Mutations in a nanobody designed against the ribosomal silencing factor RsfS

Target, RsfS: MQNEELVQLAVAALEDMKAKDITVIDVRGKTSVTDFMVIASGTSSRHVKSLADNVLEKVKEQGVRPIGSEGLDSGEWALLDLGDVVVHAMQVATRQFYDLERLWQGAEQSRAQHGGTQGYEPPDFDKE

Starting nanobody, numbered sequentially along the chain: EVQLVESGGGLVQAGGSLRLSCVASGINLRIAPLAWYRQPPGNERDWVATIDIILTDYADSVKGRFTVSRDNAKNTLYLQMNSLEPEDTATYYCWDFLRKIWGQGTLVTVSS

A model of the two together, with the target as the first chain:
Amino acid sequence: MQNEELVQLAVAALEDMKAKDITVIDVRGKTSVTDFMVIASGTSSRHVKSLADNVLEKVKEQGVRPIGSEGLDSGEWALLDLGDVVVHAMQVATRQFYDLERLWQGAEQSRAQHGGTQGYEPPDFDKE
Amino acid sequence: EVQLVESGGGLVQAGGSLRLSCVASGINLRIAPLAWYRQPPGNERDWVATIDIILTDYADSVKGRFTVSRDNAKNTLYLQMNSLEPEDTATYYCWDFLRKIWGQGTLVTVSS
Repeated sequence: MQNEELVQLAVAALEDMKAKDITVIDVRGKTSVTDFMVIASGTSSRHVKSLADNVLEKVKEQGVRPIGSEGLDSGEWALLDLGDVVVHAMQVATRQFYDLERLWQGAEQSRAQHGGTQGYEPPDFDKE
Repeated sequence: EVQLVESGGGLVQAGGSLRLSCVASGINLRIAPLAWYRQPPGNERDWVATIDIILTDYADSVKGRFTVSRDNAKNTLYLQMNSLEPEDTATYYCWDFLRKIWGQGTLVTVSS
């Protein structure tokens, strides 16, 4: 399957489960790990799990064998490794925290935001 | 089971080098965002370096001296530490952003 077809399949599976704020990022100039990142938000851990499960189901139906998945148990941030596409299904709060600090399309902006302690501090263990 | 196990700490003279390892059992190291932190004796935990799919980033205090890398075949994250200084003395931890877990840590002591 062409990587653009795989992106559209993943996006459709996310839309089918009413994902929020689906974003596709072309990373072919930024990393050799994968070609595209597809990021979407869910409103709860259950919603995030259903987003991730539907993506896995739909790609398997089309003969794509996922390399692996991470974070499905907690449903806070699920990563689906499809090879040429990596899908991120994240709760809204988790996405806001890490997306702002990381700025996956602009590393220099992430560094400016993380010049203080906020950008790469782990979540506060006592407040969760 | 998922766990992070650091190793490679020890006593080293100032100006020396040391390589730390973090074996990331049960984690897809190819895509997982991971970090190194350190806790100097009697102090708070400080961020050292982060690696994810797109970027590798370092705290200003270690930039140019430390390099993070990974070996997917061994499922191991590395921290290469060069030009070590006494203020680099700390327990070093790896951190998994997805699971919010720490390793047990490995102690690095840099003598003057």

All structures and outcomes described here were computed, and none was confirmed by experiment.

Trial 1. G26D + I53V left the prediction essentially unchanged. Binder position 26, in CDR1, made no consistent contact with either side chain. In CDR2, the shorter V53 kept the backbone hydrogen bond to target T31 and the contact with V33, but no longer reached V86. Binder Y37 also lost target P122. These losses appeared tolerable, and the starting design remained the parent sequence.

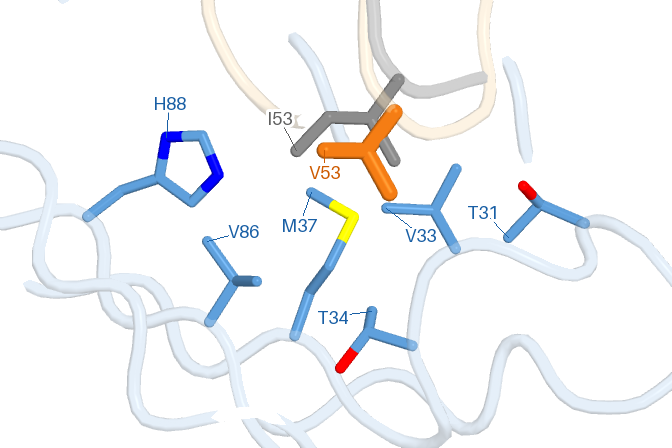
I53V near target T31, V33 and V86, with the old side chain in gray, the new one in orange and target residues in blue. In every panel, a dashed line is a polar contact in that particular model; the text follows the consensus of the predictions, so the two can differ.

Trial 2. T50D + I54Y + F97I + R99N came out level with the parent sequence and was not retained. The binder moved, and in CDR2 Y54 gave up target V27 and K30, kept M37 and W104, and hydrogen-bonded to H88. D50 lost target Y120, and the binder's salt bridges to R111 disappeared. In CDR3, I97 only grazed target Y98, and N99 could not maintain the salt bridge to E70. The contacts do not explain why so many losses cost so little.

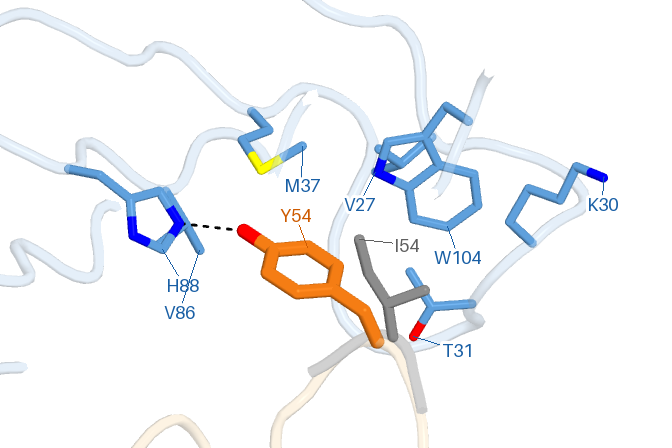
I54Y among target V27, K30, M37, H88 and W104.

Trial 3. I31V + P33S came out far ahead in the prediction and became the parent sequence. Both mutations lay in CDR1. V31 touched target L79 and D81, as isoleucine had, while S33 met target Y98 where proline had met W77. The binder settled differently, losing the salt bridge from its D60 to target R111 and the hydrogen bond from its Y37 to target Y120. A smaller residue at 31 and a freer backbone at 33 may have improved the fit, but their contributions could not be separated.

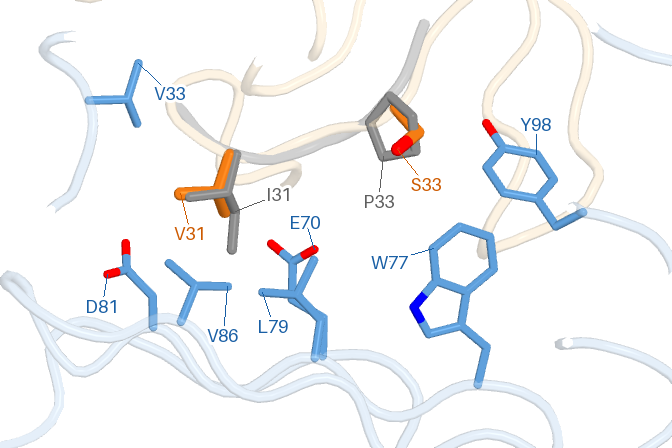
I31V and P33S beside target W77, L79, D81 and Y98.

Trial 4. V31Y + W95K was expected to be a much weaker binder and was discarded. No reliable binding arrangement emerged. V31 had rested against L79 and D81 on the target's strands, where a tyrosine ring may not have had room. Binder W95, at the base of CDR3, had no consistent target contact in the parent sequence, but replacing its ring with a charge could have unsettled the loop.

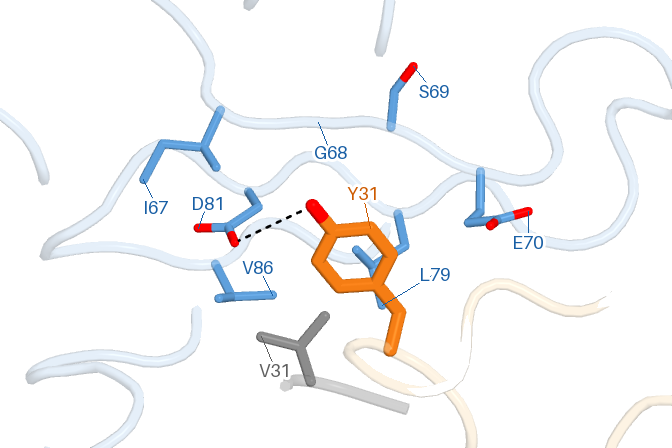
V31Y near target L79, D81 and V86.

Trial 5. N28G + S33Q + T50R + I54F came out behind, leaving the parent sequence in place. In CDR1, glycine forfeited the hydrogen bonds that N28 had made to target E70 and D81, and Q33 touched W77 instead of Y98. R50 gained hydrogen bonds to target Y98 and Y120, while F54 exchanged V27 and M37 for T31 and W104. As the binder shifted, its I53 lost the backbone bond to target T31, and its D96 approached the similarly charged E70. These costs may have outweighed the new bonds.

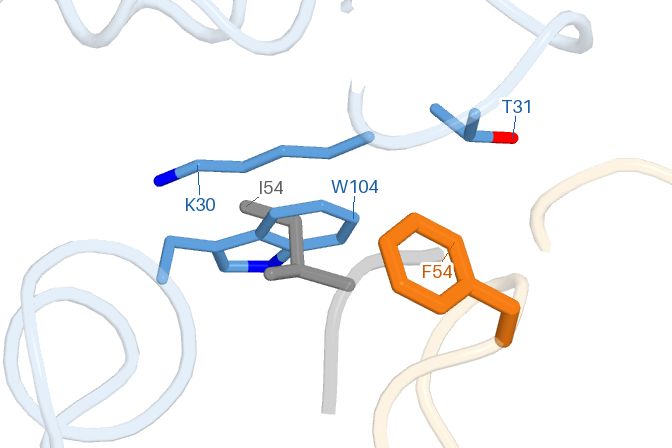
I54F with target K30, T31 and W104, the old binder superimposed on the new pose.

Trial 6. S33I + T56A was expected to hurt substantially and was dropped. Binder position 56, in CDR2, had no regular target contact before or after. I33 turned from target Y98 to W77 and the binder was displaced, although its R30 gained a hydrogen bond to the backbone of target G83. Bulk at position 33 was the more visible suspect, but an indirect effect of A56 remained possible.

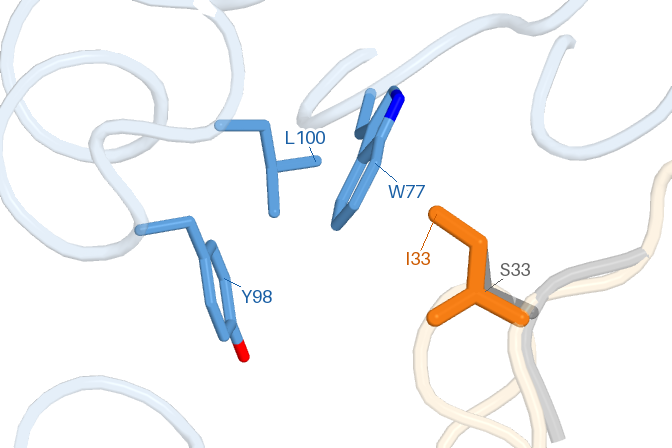
S33I beside target W77, Y98 and L100.

Trial 7. I53L + W95D fell far behind in the prediction and was set aside. The complex was too uncertain for its contacts to be read. I53 had nestled among target T31, V33, M37 and V86, and leucine preserved its hydrophobicity while changing its branching. W95D was the more drastic change, and the second charge at that position to accompany a severe loss, hinting that the tryptophan supported the binder's own structure.

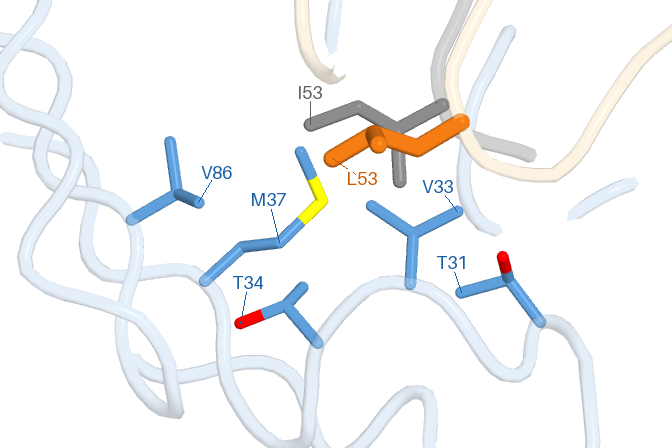
I53L among target T31, V33, M37 and V86.

Trial 8. N28S + I53L + F97L + L98Y was expected to bind much more weakly and was not kept. Again no dependable complex was obtained. In the parent sequence, CDR3 had placed F97 against target W77 and Y98, and L98 against E70, W77 and L79. The mutations altered both of these hydrophobic side chains, along with the hydrogen-bonding N28 and the closely surrounded I53, so no single cause could be assigned.

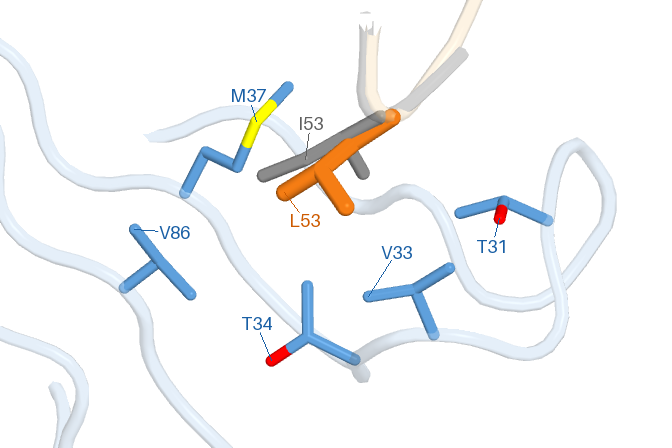
I53L near target T31, V33, M37 and V86, the variant superimposed on the earlier design's pose.

Trial 9. S33V + D52S came out behind the parent sequence, which was retained. In CDR2, S52 made a hydrogen bond to the backbone of target L103, where aspartate had made no lasting contact, and binder R30 bonded to target G83. V33, like glutamine and isoleucine before it, touched target W77 rather than Y98. This recurrence suggested that side chains larger than serine suited the position less well.

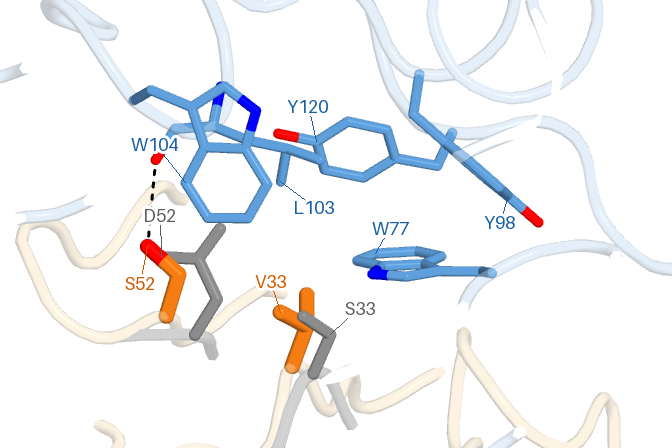
S33V and D52S with target W77, Y98, L103 and W104.

Trial 10. N28L + V31I was expected to be a weaker binder and was not adopted. L28 lay along the target strand at G68, S69 and E70, keeping the backbone bond to E70 but losing the hydrogen bond to D81. I31 added target V86 to its contacts, and the binder changed position. More hydrophobic contact did not improve the prediction, perhaps because the extra carbon at 31 altered how CDR1 sat.

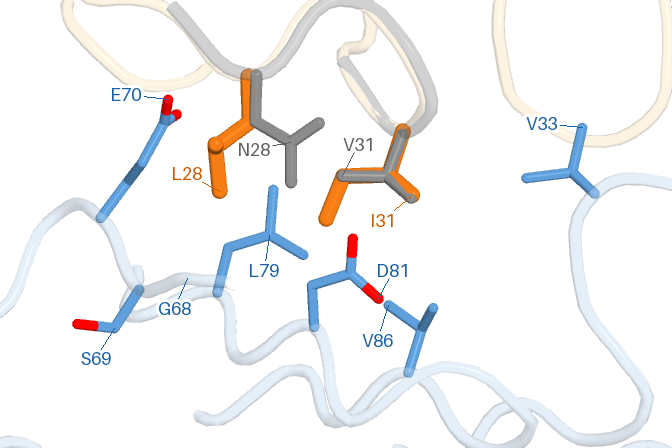
V31I and N28L against target G68, S69, E70, L79, D81 and V86.

Trial 11. L29F + V31I also came out behind and was discarded. Binder residue 29 stayed clear of the target. I31 again reached target V86, while binder I53 lost it as the complex rearranged. The binder's framework gained a hydrogen bond from Y37 to target Y120 and a salt bridge from E44 to target K127, without rescuing the result. Two setbacks sharing V31I pointed toward valine, although that mutation was never tested alone.

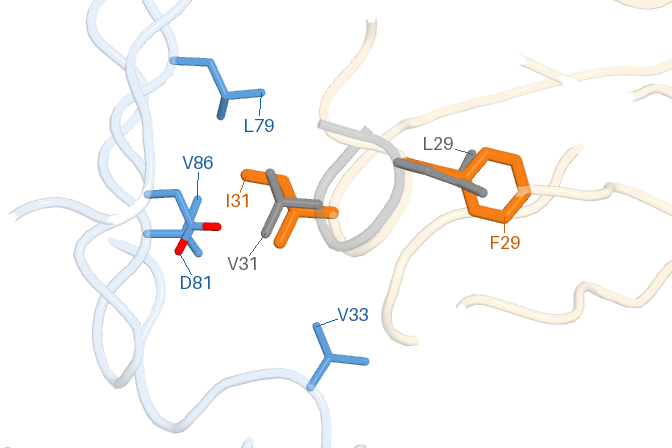
V31I and L29F near target V33, L79, D81 and V86.

Trial 12. T56E + L98Y was expected to hurt greatly, so the parent sequence stood. The binder could not be placed with confidence. T56 had been away from the interface, whereas L98 had fitted against target E70, W77 and L79. Since both variants carrying L98Y had fared so poorly, that site plausibly accommodated leucine better than a larger, polar-tipped ring.

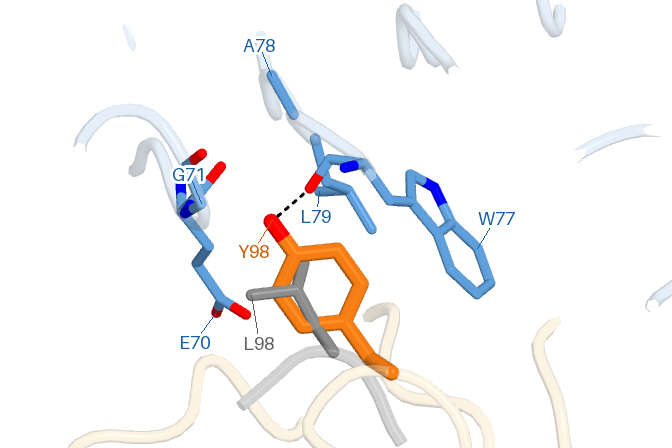
L98Y beside target E70, W77 and L79.

Trial 13. N28L + D52S + I53L + I54E came out ahead and became the parent sequence. With the binder repositioned, L28 again followed target G68 to E70. S52 hydrogen-bonded to target W104, and L53 exchanged V86 for T34 while keeping T31, V33 and M37. E54 left the contacts of isoleucine with target V27, K30 and M37 and hydrogen-bonded to T31 and S32, a polar loop segment well suited to a carboxylate. The other three mutations had each appeared in losing variants, so the gain may have come from E54, from the combination, or from shedding their earlier partners.

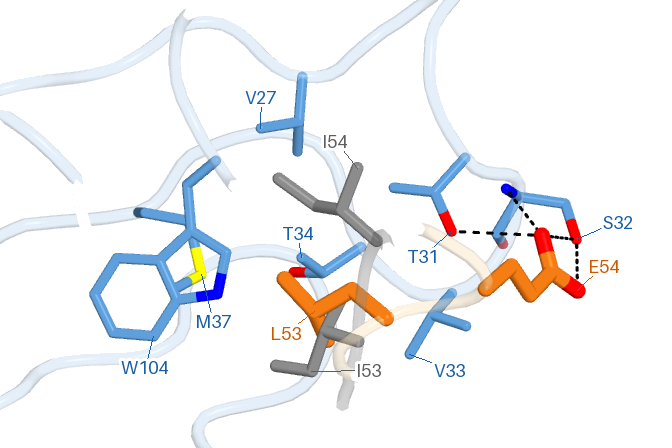
I53L and I54E against target T31, S32, V33, T34 and M37.

Trial 14. D57N + R99K was expected to be a stronger binder, and both mutations were carried forward. In CDR2, D57 had simply leaned on target Y120, whereas N57 touched G119 and hydrogen-bonded to the Y120 backbone, perhaps helped by an amide that can donate as well as accept. In CDR3, K99 stayed against target E70 without the arginine's salt bridge. Binder R30 gained a bond to target G83, V31 reached V86, and binder Y37 moved from target Y120 and P122 to F125.

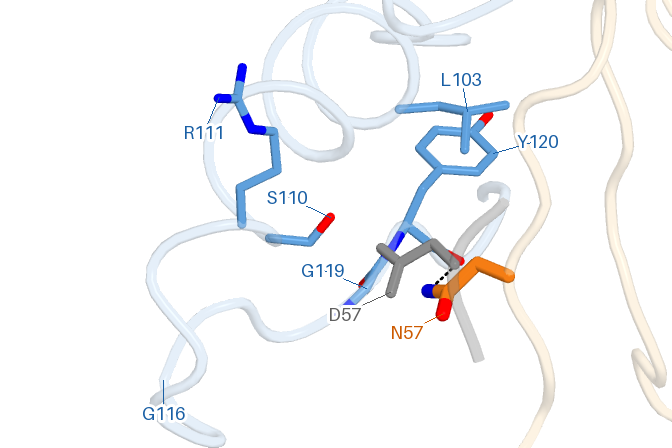
D57N near target R111, G119 and Y120.

Trial 15. I27L + L28F + S33L + F97G came out far behind and was not retained. Binder position 27 only brushed target E70 in either form. F28 lost target G68, S69 and the backbone bond to E70. L33 reached target W77, Y98 and Y120, while binder S52 lost W104. Glycine removed the F97 ring that had joined target W77, Y98, P122 and F125, leaving only a backbone bond to Y98. Dismantling this cluster probably contributed, though isoleucine at 97 had been tolerated in trial 2.

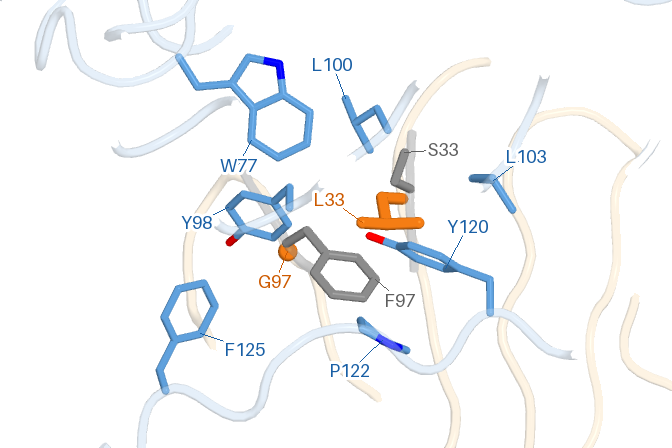
F97G and S33L among target W77, Y98, Y120, P122 and F125.

Trial 16. L28E + L98S was expected to be a far weaker binder and was dropped. E28 kept the backbone bond to target E70 but lost the contacts with G68 and S69 and brought a negative charge close to D81. S98 hydrogen-bonded to target E70 and still touched W77, but gave up L79. Binder R30 also lost its bond to target G83. Charge repulsion and reduced hydrophobic contact were both plausible causes.

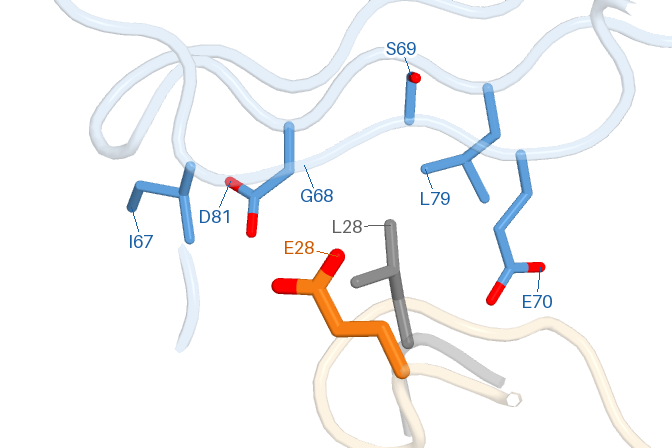
L28E near target G68, S69, E70 and D81.

The best design was that of trial 14, which carried N28L + I31V + P33S + D52S + I53L + I54E + D57N + R99K. It came out far ahead of the start, with a confidently predicted interface.

Final sequence: EVQLVESGGGLVQAGGSLRLSCVASGILLRVASLAWYRQPPGNERDWVATISLELTNYADSVKGRFTVSRDNAKNTLYLQMNSLEPEDTATYYCWDFLKKIWGQGTLVTVSS

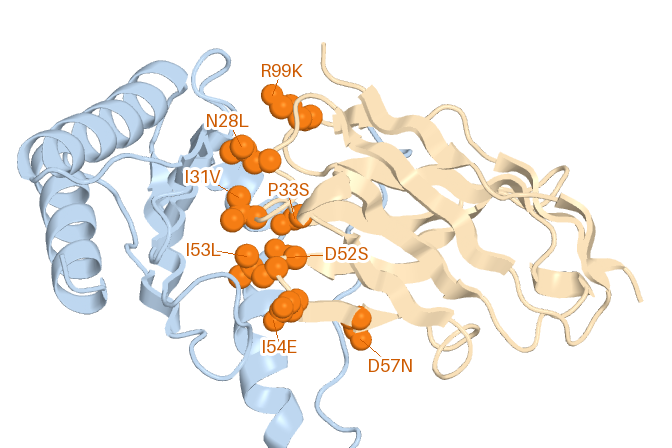
The whole final complex, with the target in pale blue, the binder in pale orange and the side chains that differ from the start as orange spheres.

The predictions favored moderately sized hydrophobic residues against the target's strands: binder L28 along G68 to E70, V31 against L79, D81 and V86, and L98 against W77 and L79. They also favored a small serine at binder position 33, and the best design kept the F97 ring among target W77, Y98, P122 and F125. Positive side chains met the target's acids, with binder R30 paired to D81 and K100 to E76, although neither was varied.

In CDR2, the favored arrangement mixed hydrophobic and polar contacts. Binder L53 covered target V33 and M37, and L55 lay against helical L103, W104 and A107. Binder S52, E54 and N57 supplied hydrogen bonds to target W104, the T31–S32 loop and the Y120 backbone, respectively. The binder's Y37, W47, W95 and W102 offered aromatic surfaces to the target's Y120–F125 segment.

Because mutations were always combined, the cautions rested on recurring patterns and plausible chemistry. The predictions disfavored variants with residues larger than valine at binder position 31 or larger than serine at 33, a charge replacing W95, glycine at 97, tyrosine or serine at 98, or an acid at 28 beside target D81.